Side-chain replacements in a minibinder directed at a bacterial VOC family protein

The target is a bacterial VOC family protein, or possibly one domain of it.

Target sequence: MPFMYCEDAGAAADFYKKVFEATELHRAVEHGRASHVQLAIGNTRVMLSDATMPHVAESIAKGYVRTPHQLPGTPLHLYLYVPDADAAFQRAIDSGSEMVHPVEDEPWGDRCGGVRDPFGHIWYIATPLKDVRR

Starting binder sequence: SDRYYLLVVFRDADGNVIVIAPSDDPDEPAQYRLRRRRVGGRVRYTFRPYRVRVRLPRRPARRALRAAFAALFPGADPEEAAEIKRQAREQLA

Backbone model:
Amino acid sequence: MPFMYCEDAGAAADFYKKVFEATELHRAVEHGRASHVQLAIGNTRVMLSDATMPHVAESIAKGYVRTPHQLPGTPLHLYLYVPDADAAFQRAIDSGSEMVHPVEDEPWGDRCGGVRDPFGHIWYIATPLKDVRR
Amino acid sequence: SDRYYLLVVFRDADGNVIVIAPSDDPDEPAQYRLRRRRVGGRVRYTFRPYRVRVRLPRRPARRALRAAFAALFPGADPEEAAEIKRQAREQLA
């Protein structure tokens, strides 16, 4: 299960629900904020961890954790297959994401585009070419 | 047939790509490696299951390979990008 550090885990959960049709499985609240949010995206679970929590702030101070915004570039990418890459990409852009790569037909068999979400995570959003509706 | 399928993709210091795919057991995810090797002065990419003890359907492996090739493009110059595309076509044919 991937752990994704965000400056606002509650806002990130709302974003992924809207953009990727994520469903919330569980939420922990600490200090009046969502400290952790577990989401389902299709058959995959992700954990959102709020970087403002004291134990995460301590790990950041010790150099064990960095949020995407604390790095010059992220060491990982999230590659997400969706039913309609064009539609999901557009929802991501309309919800405050920055385009990293336009949506294009790629030689490896996907129609794929890339965004940096408002929390700094990089998503490649793909639909297999055989499933693209023209 | 699932509407959404998430892969976690990262690179190591040697330029290999690691792909982590979901499984029915969250404690035993499927792992794949696209290894970057220099052979006779040429860069070659070889795809192998990495720390996999569970046989996976062919479709998850092909998805992992596609995601691994996509992860090589950030920072690639045009000549390197063309070679990555050529090897991707060859391996995904």

All structures and changes in binding described here are computational predictions, and none is an experimental observation.

The first variant, p.Leu6Trp/p.Phe73Tyr, alters two residues of the starting design, which serves as the baseline. Leu6, in the binder's first strand, lies against target Thr44, Leu78, Leu80 and Trp123, while Phe73, in its first helix, rests on target Trp108. The pair is predicted to impair binding severely, and the complex can no longer be modelled reliably. An indole may be too large for the hydrophobic site that holds leucine, but the added hydroxyl at position 73 could also contribute.

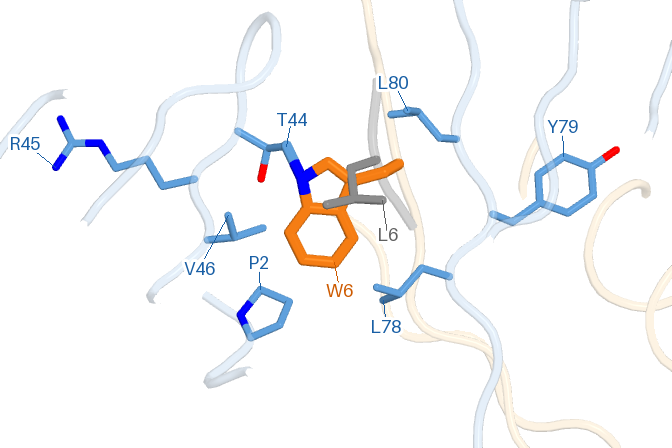
The p.Leu6Trp site with target Thr44, Leu78 and Leu80 among the residues drawn, showing the old side chain in gray, the new one in orange and the target's residues in blue. The close-ups each come from a single predicted structure, whose polar contacts are dashed; the text counts only contacts that most of the models share.

In p.Asp2Glu, the replacement falls on a binder loop residue that only grazes target Asn43. Predicted binding is essentially unchanged, so the baseline stays. Glu2 finds no lasting partner, as might be expected when a peripheral acid is merely lengthened. A salt bridge between binder Arg66 and target Asp110 also disappears without evident cost.

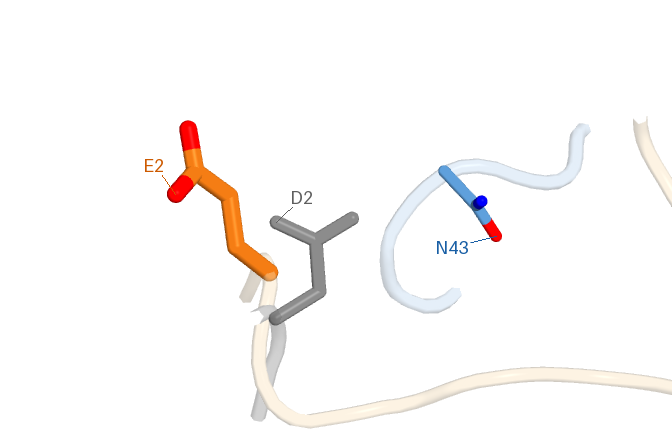
The p.Asp2Glu replacement shown with target Asn43.

The variant p.Phe10Glu puts an acid in place of an aromatic first-strand residue that leans on target Leu76. This is predicted to improve binding greatly, and the variant becomes the baseline. Glu10 still touches Leu76, and binder Val9 now lies against target His77, although binder Leu6 loses target Trp123. No new salt bridge appears, and the contacts do not readily explain so large a gain. Possibly the smaller, polar side chain lets this part of the strand settle better.

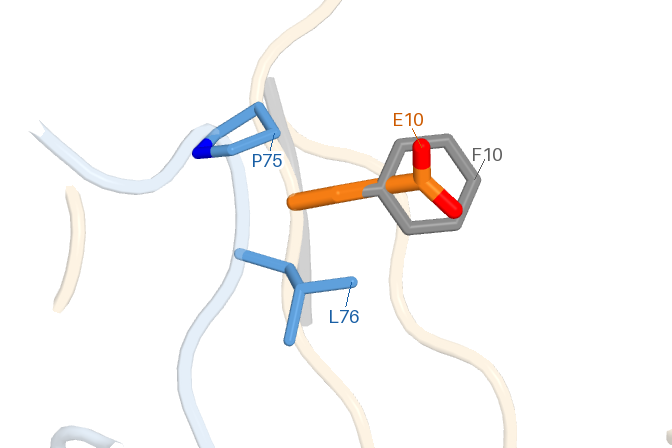
The p.Phe10Glu replacement shown with target Pro75 and Leu76.

Binder Leu7, the site of p.Leu7Trp, pairs its backbone with target Tyr79 and sets its side chain against Tyr79 and Tyr81. The replacement is predicted to impair binding sharply and is discarded. Trp7 keeps the backbone pairing and the Tyr81 contact but no longer packs with Tyr79. Hydrogen bonds gained from binder Tyr4 to target Asn43 and from binder Arg63 to target Tyr81 do not compensate. Leucine probably fits against both rings in a way that a rigid indole cannot.

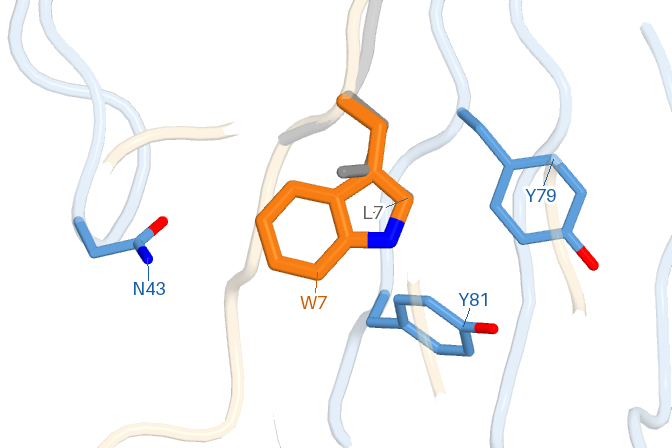
The p.Leu7Trp replacement shown with target Asn43, Tyr79 and Tyr81.

With p.Arg3Ile, a branched hydrocarbon replaces a binder loop arginine that rests against target Pro83. The prediction is that this impairs binding, and Arg3 is retained. Ile3 also touches Pro83, so the contacts leave the loss unexplained. A long, flexible, charged side chain may simply suit this loop better.

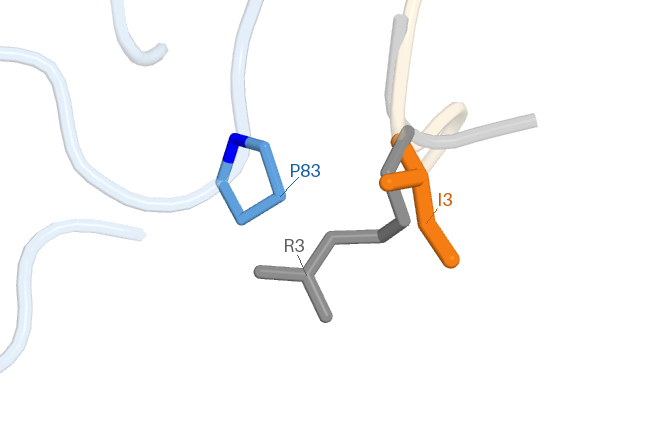
The p.Arg3Ile replacement shown with target Pro83.

The variant p.Val9Ile adds one carbon to a binder strand residue that meets target His77 through both backbone hydrogen bonding and side-chain packing. It is predicted to improve binding and is adopted as the baseline. Ile9 preserves both interactions and also reaches target Leu76, while binder Leu6 regains target Trp123. Isoleucine shares valine's strand-favoring β-branch, so it plausibly fills a little more space without disturbing the pairing.

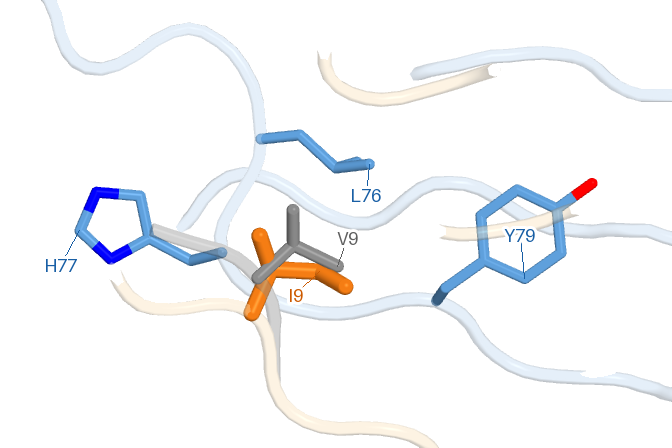
The p.Val9Ile replacement shown with target Leu76, His77 and Tyr79.

In p.Arg3Glu/p.Ile9Val, the binder residue beside target Pro83 reverses its charge, and the one touching target Leu76 and His77 returns to valine. Together the replacements are predicted to impair binding, and neither is kept. Glu3 only brushes target Asn43, Tyr81, Val82 and Pro83. Val9 loses Leu76 and binder Leu6 loses target Trp123, though the salt bridge from binder Arg66 to target Asp110 returns. The earlier comparison of valine with isoleucine suggests that the reversion accounts for at least some of the loss.

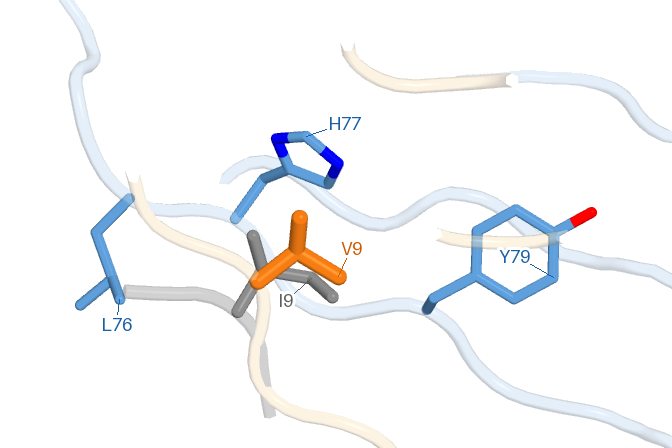
The p.Ile9Val site shown with target Leu76, His77 and Tyr79.

The variant p.Ala67Tyr/p.Arg89Leu changes both binder helices. Ala67 in the first sits against target Tyr79, and Arg89 in the second has only slight contact with target Pro107. Here the replacements are predicted to impair binding heavily, leaving the baseline in place. Tyr67 touches target Tyr79, Tyr81, Asp110 and Pro128, whereas Leu89 has no stable partner. Binder Asp27 gains a salt bridge to target Arg45, and binder Pro78 meets target Pro107, but binder Leu7 loses target Tyr81 and binder Arg66 loses its hold on target Trp108. The new ring may wedge the helix out of position, although its effect is not separated from that of Leu89.

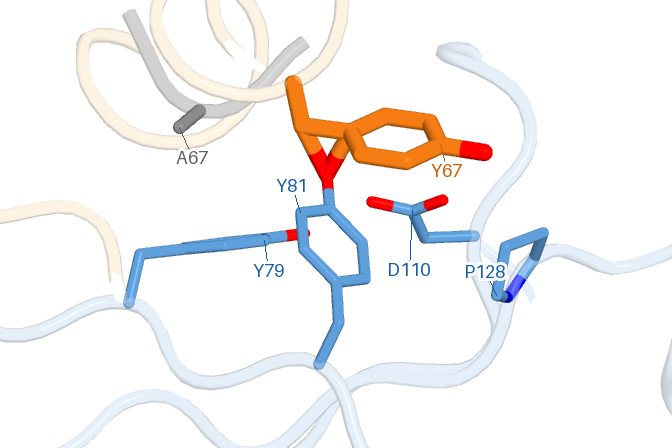
The p.Ala67Tyr site shown with target Tyr79, Tyr81, Asp110 and Pro128.

In p.Arg3Lys/p.Arg11Tyr, two binder arginines are exchanged, the first lying on target Pro83 and the second, a strand residue, just reaching target Pro75. This combination is predicted to impair binding and is set aside. Lys3 keeps the charge but makes only glancing contact with target Tyr81, Val82 and Pro83. Tyr11 lies against target His77 and hydrogen-bonds to it. The looser fit at position 3 may outweigh this new bond, but either replacement could be responsible.

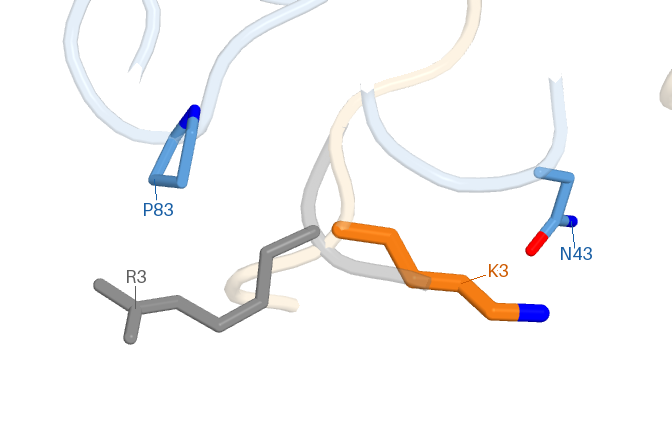
The p.Arg3Lys site shown with target Asn43 and Pro83.

The variant p.Tyr4Asp/p.Arg11Trp again replaces binder Arg11, near target Pro75, together with Tyr4. This binder loop tyrosine touches target Phe20, Glu21, Leu80, Val82 and Pro83 and hydrogen-bonds to Glu21. The variant is predicted to impair binding by a wide margin and is not carried forward. Asp4 trades those contacts for target Gly42 and a backbone hydrogen bond with target Asn43, and Trp11 rests on Pro75. Binder Leu6 again loses target Trp123 as the Arg66 salt bridge reappears. A carboxylate may be poorly suited to a largely nonpolar site bordered by Glu21, though the bulk of Trp11 is another possible cause.

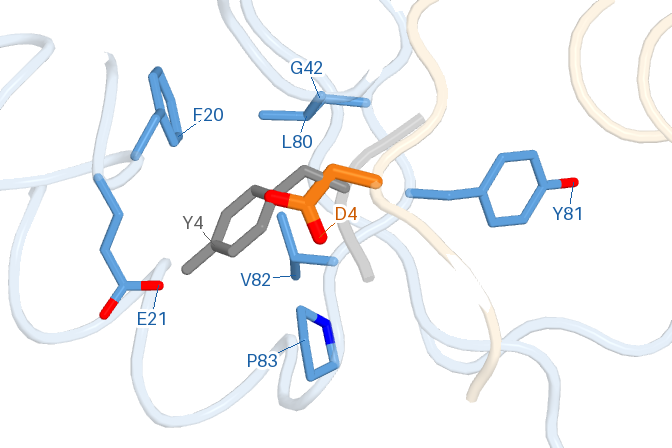
The p.Tyr4Asp site shown with target residues including Phe20, Glu21, Gly42 and Pro83.

In p.Pro22Ala/p.Arg66Met, the binder gives up a loop proline that touches target Asn43 and a helix arginine that lies along target Trp108 and hydrogen-bonds to its backbone. The pair is predicted to impair binding profoundly, and the baseline stands. No trustworthy placement of the binder emerges. Methionine cannot donate arginine's hydrogen bond, and alanine lacks proline's rigidity, so either change might unsettle the complex.

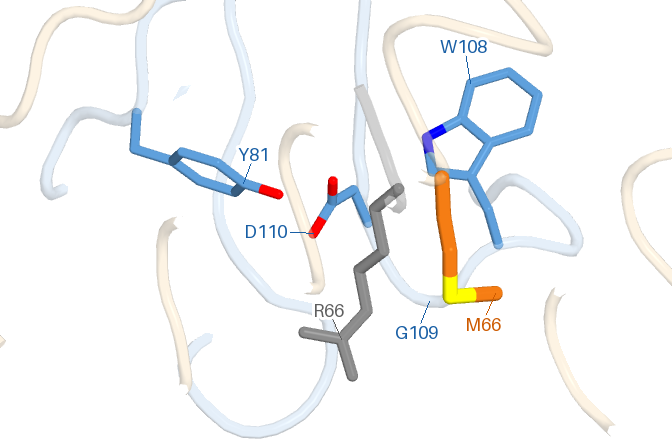
The p.Arg66Met site, with the variant superimposed on the baseline's pose, shown with target Tyr81, Trp108, Gly109 and Asp110.

The variant p.Ser23Thr/p.Lys85Ala combines a binder loop serine that has no consistent target contact with a second-helix lysine that touches target Pro107. These replacements are predicted to improve binding, and both enter the baseline. Thr23 likewise lacks a steady partner, and Ala85 still meets Pro107. Binder Ala88 now reaches target Trp108, and binder Arg66 lies against target Asp110. A short, helix-favoring alanine may let the helix approach this loop more closely, but an effect of Thr23 on the binder's own conformation cannot be excluded.

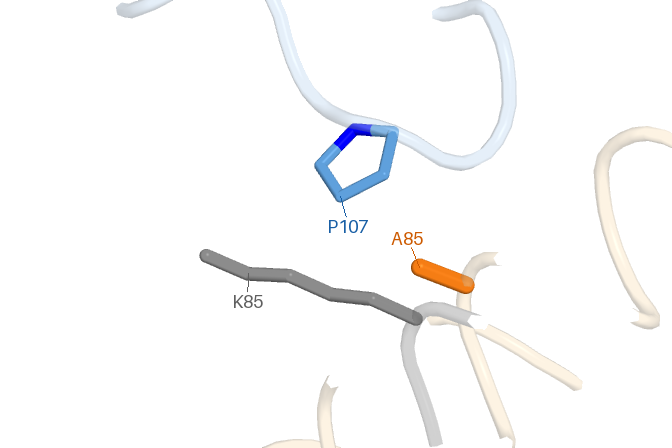
The p.Lys85Ala site shown with target Pro107.

The single replacement p.Tyr4Asn removes the binder ring that now touches target Phe20, Glu21, Ile41, Leu80, Val82 and Pro83 and hydrogen-bonds to Glu21 and Arg91. Binding is predicted to stay about the same, and the baseline keeps Tyr4. Asn4 forms a hydrogen bond to the backbone of Phe20, and binder Leu6 picks up the Ile41 contact. The tyrosine thus seems dispensable despite its many neighbors. By inference, the loss with p.Tyr4Asp/p.Arg11Trp owes more to the negative charge or to Trp11 than to the missing ring.

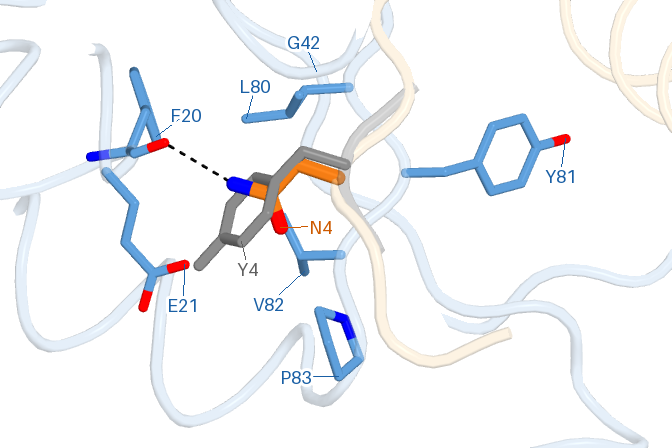
The p.Tyr4Asn replacement shown with target residues including Phe20, Glu21, Leu80 and Val82.

In p.Leu7Ala/p.Arg63Val, two binder side chains are shortened. Leu7 lies against target Tyr79 and Tyr81, and Arg63, in the first helix, both touches Tyr81 and shares a hydrogen bond with it that involves the backbone. The result is predicted to impair binding substantially, so the variant is dropped. Ala7 retains only its backbone pairing, and Val63 touches Tyr81 without the hydrogen bond. Binder Tyr4 loses target Leu80 and Arg91, and binder Val8 loses target Pro2, although the Arg66 salt bridge forms again. Alanine is probably too small to cover the tyrosines, but valine's poor helix propensity may also matter.

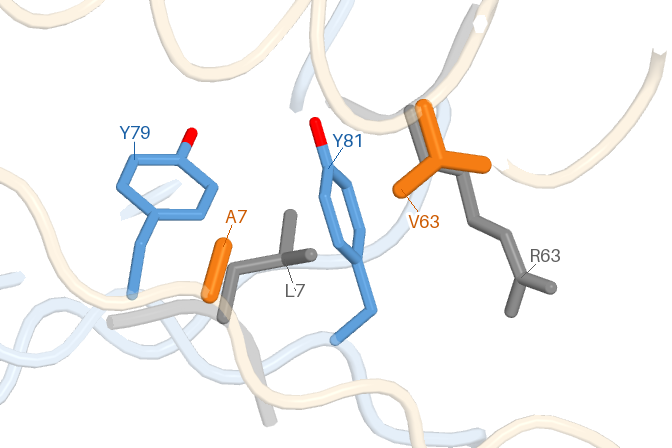
The p.Leu7Ala/p.Arg63Val replacements shown with target Tyr79 and Tyr81.

The variant p.Ile9Trp/p.Arg59Lys enlarges the binder residue paired with target His77 and replaces a first-helix arginine that sits near the like charge of target Lys130. It is predicted to impair binding markedly, and the baseline is unaltered. Trp9 still touches His77 but loses the backbone hydrogen bond, while Lys59 has no persistent target contact. Disruption of the strand pairing by the indole is the likelier cause, though it is not tested alone.

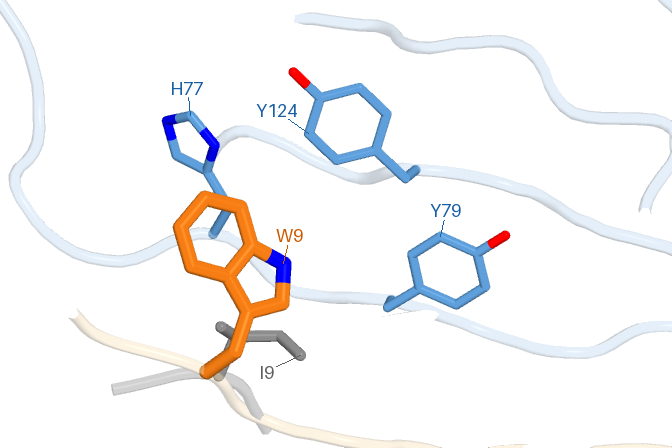
The p.Ile9Trp site shown with target His77, Tyr79 and Tyr124.

With p.Ala67Ser, a hydroxyl is added to the binder methyl group that faces target Tyr79. The replacement is predicted to impair binding strongly and is not retained. Ser67 touches target Tyr79 and Trp108 and hydrogen-bonds to target Tyr81 and Asp110, while binder Arg66 loses its packing with Asp110. The new bonds may not repay the cost of burying a polar group, and serine also stabilizes helices less well than alanine. Both serine and tyrosine add contacts here, yet neither variant matches the one with alanine.

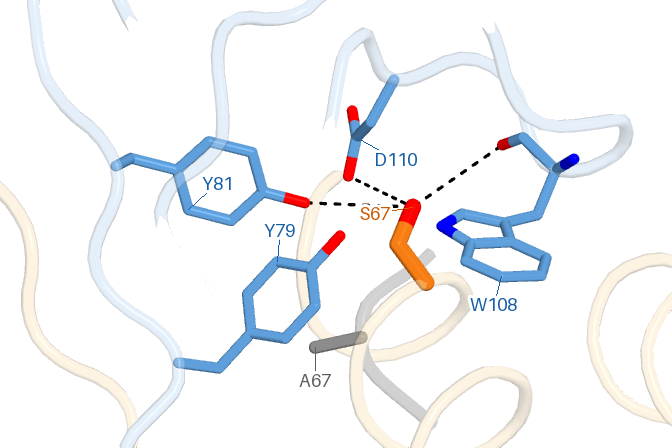
The p.Ala67Ser replacement shown with target Tyr79, Tyr81, Trp108 and Asp110.

The best design overall is therefore p.Val9Ile/p.Phe10Glu/p.Ser23Thr/p.Lys85Ala. Its interface is modelled with confidence, and relative to the starting design these replacements are predicted to improve binding greatly.

Final binder sequence: SDRYYLLVIERDADGNVIVIAPTDDPDEPAQYRLRRRRVGGRVRYTFRPYRVRVRLPRRPARRALRAAFAALFPGADPEEAAEIARQAREQLA

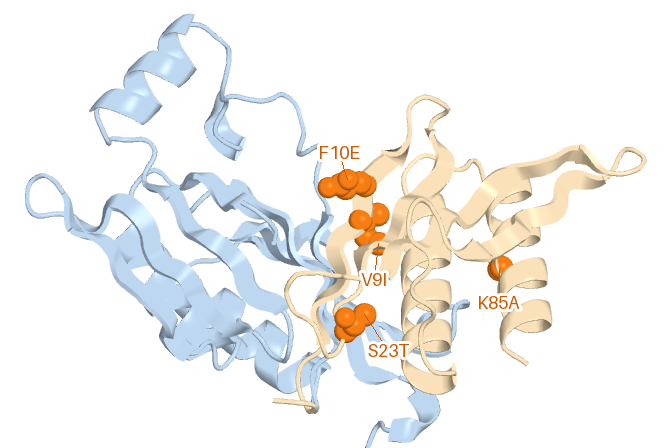
The whole final complex, with the target in pale blue, the binder in pale orange and the side chains that differ from the starting design as orange spheres.

The predictions favor a binder that extends the target's sheet, with the backbones of binder residues 5, 7 and 9 paired to target Tyr81, Tyr79 and His77. Along this strand they favor medium-sized aliphatic side chains: Leu6 against target Leu78, Leu80 and Trp123, Leu7 across the two tyrosines, and isoleucine over valine at position 9. Glutamate is much preferred to phenylalanine at position 10. In the preceding binder loop, arginine fares best of the residues tried at position 3, whereas position 4 accepts tyrosine or neutral asparagine.

In the binder's helices, the predictions favor a small nonpolar residue at position 67, facing target Tyr79. The best design also keeps Arg63 beside target Tyr81 and Arg66 beside target Trp108, and it surrounds the target's Pro107 and Trp108 with binder Ala70, Phe73, Ala85, Ala88 and Leu92, although none of these is tested individually. The clearest replacements to avoid are tryptophan at position 7, serine at 67 and isoleucine at 3. Paired variants also cast doubt on tryptophan at 6 or 9, aspartate at 4, alanine at 7, methionine at 66 and tyrosine at 67. Throughout, the predictions appear to reward a close fit along the paired strand and the adjoining helices more than additional hydrogen bonds or salt bridges.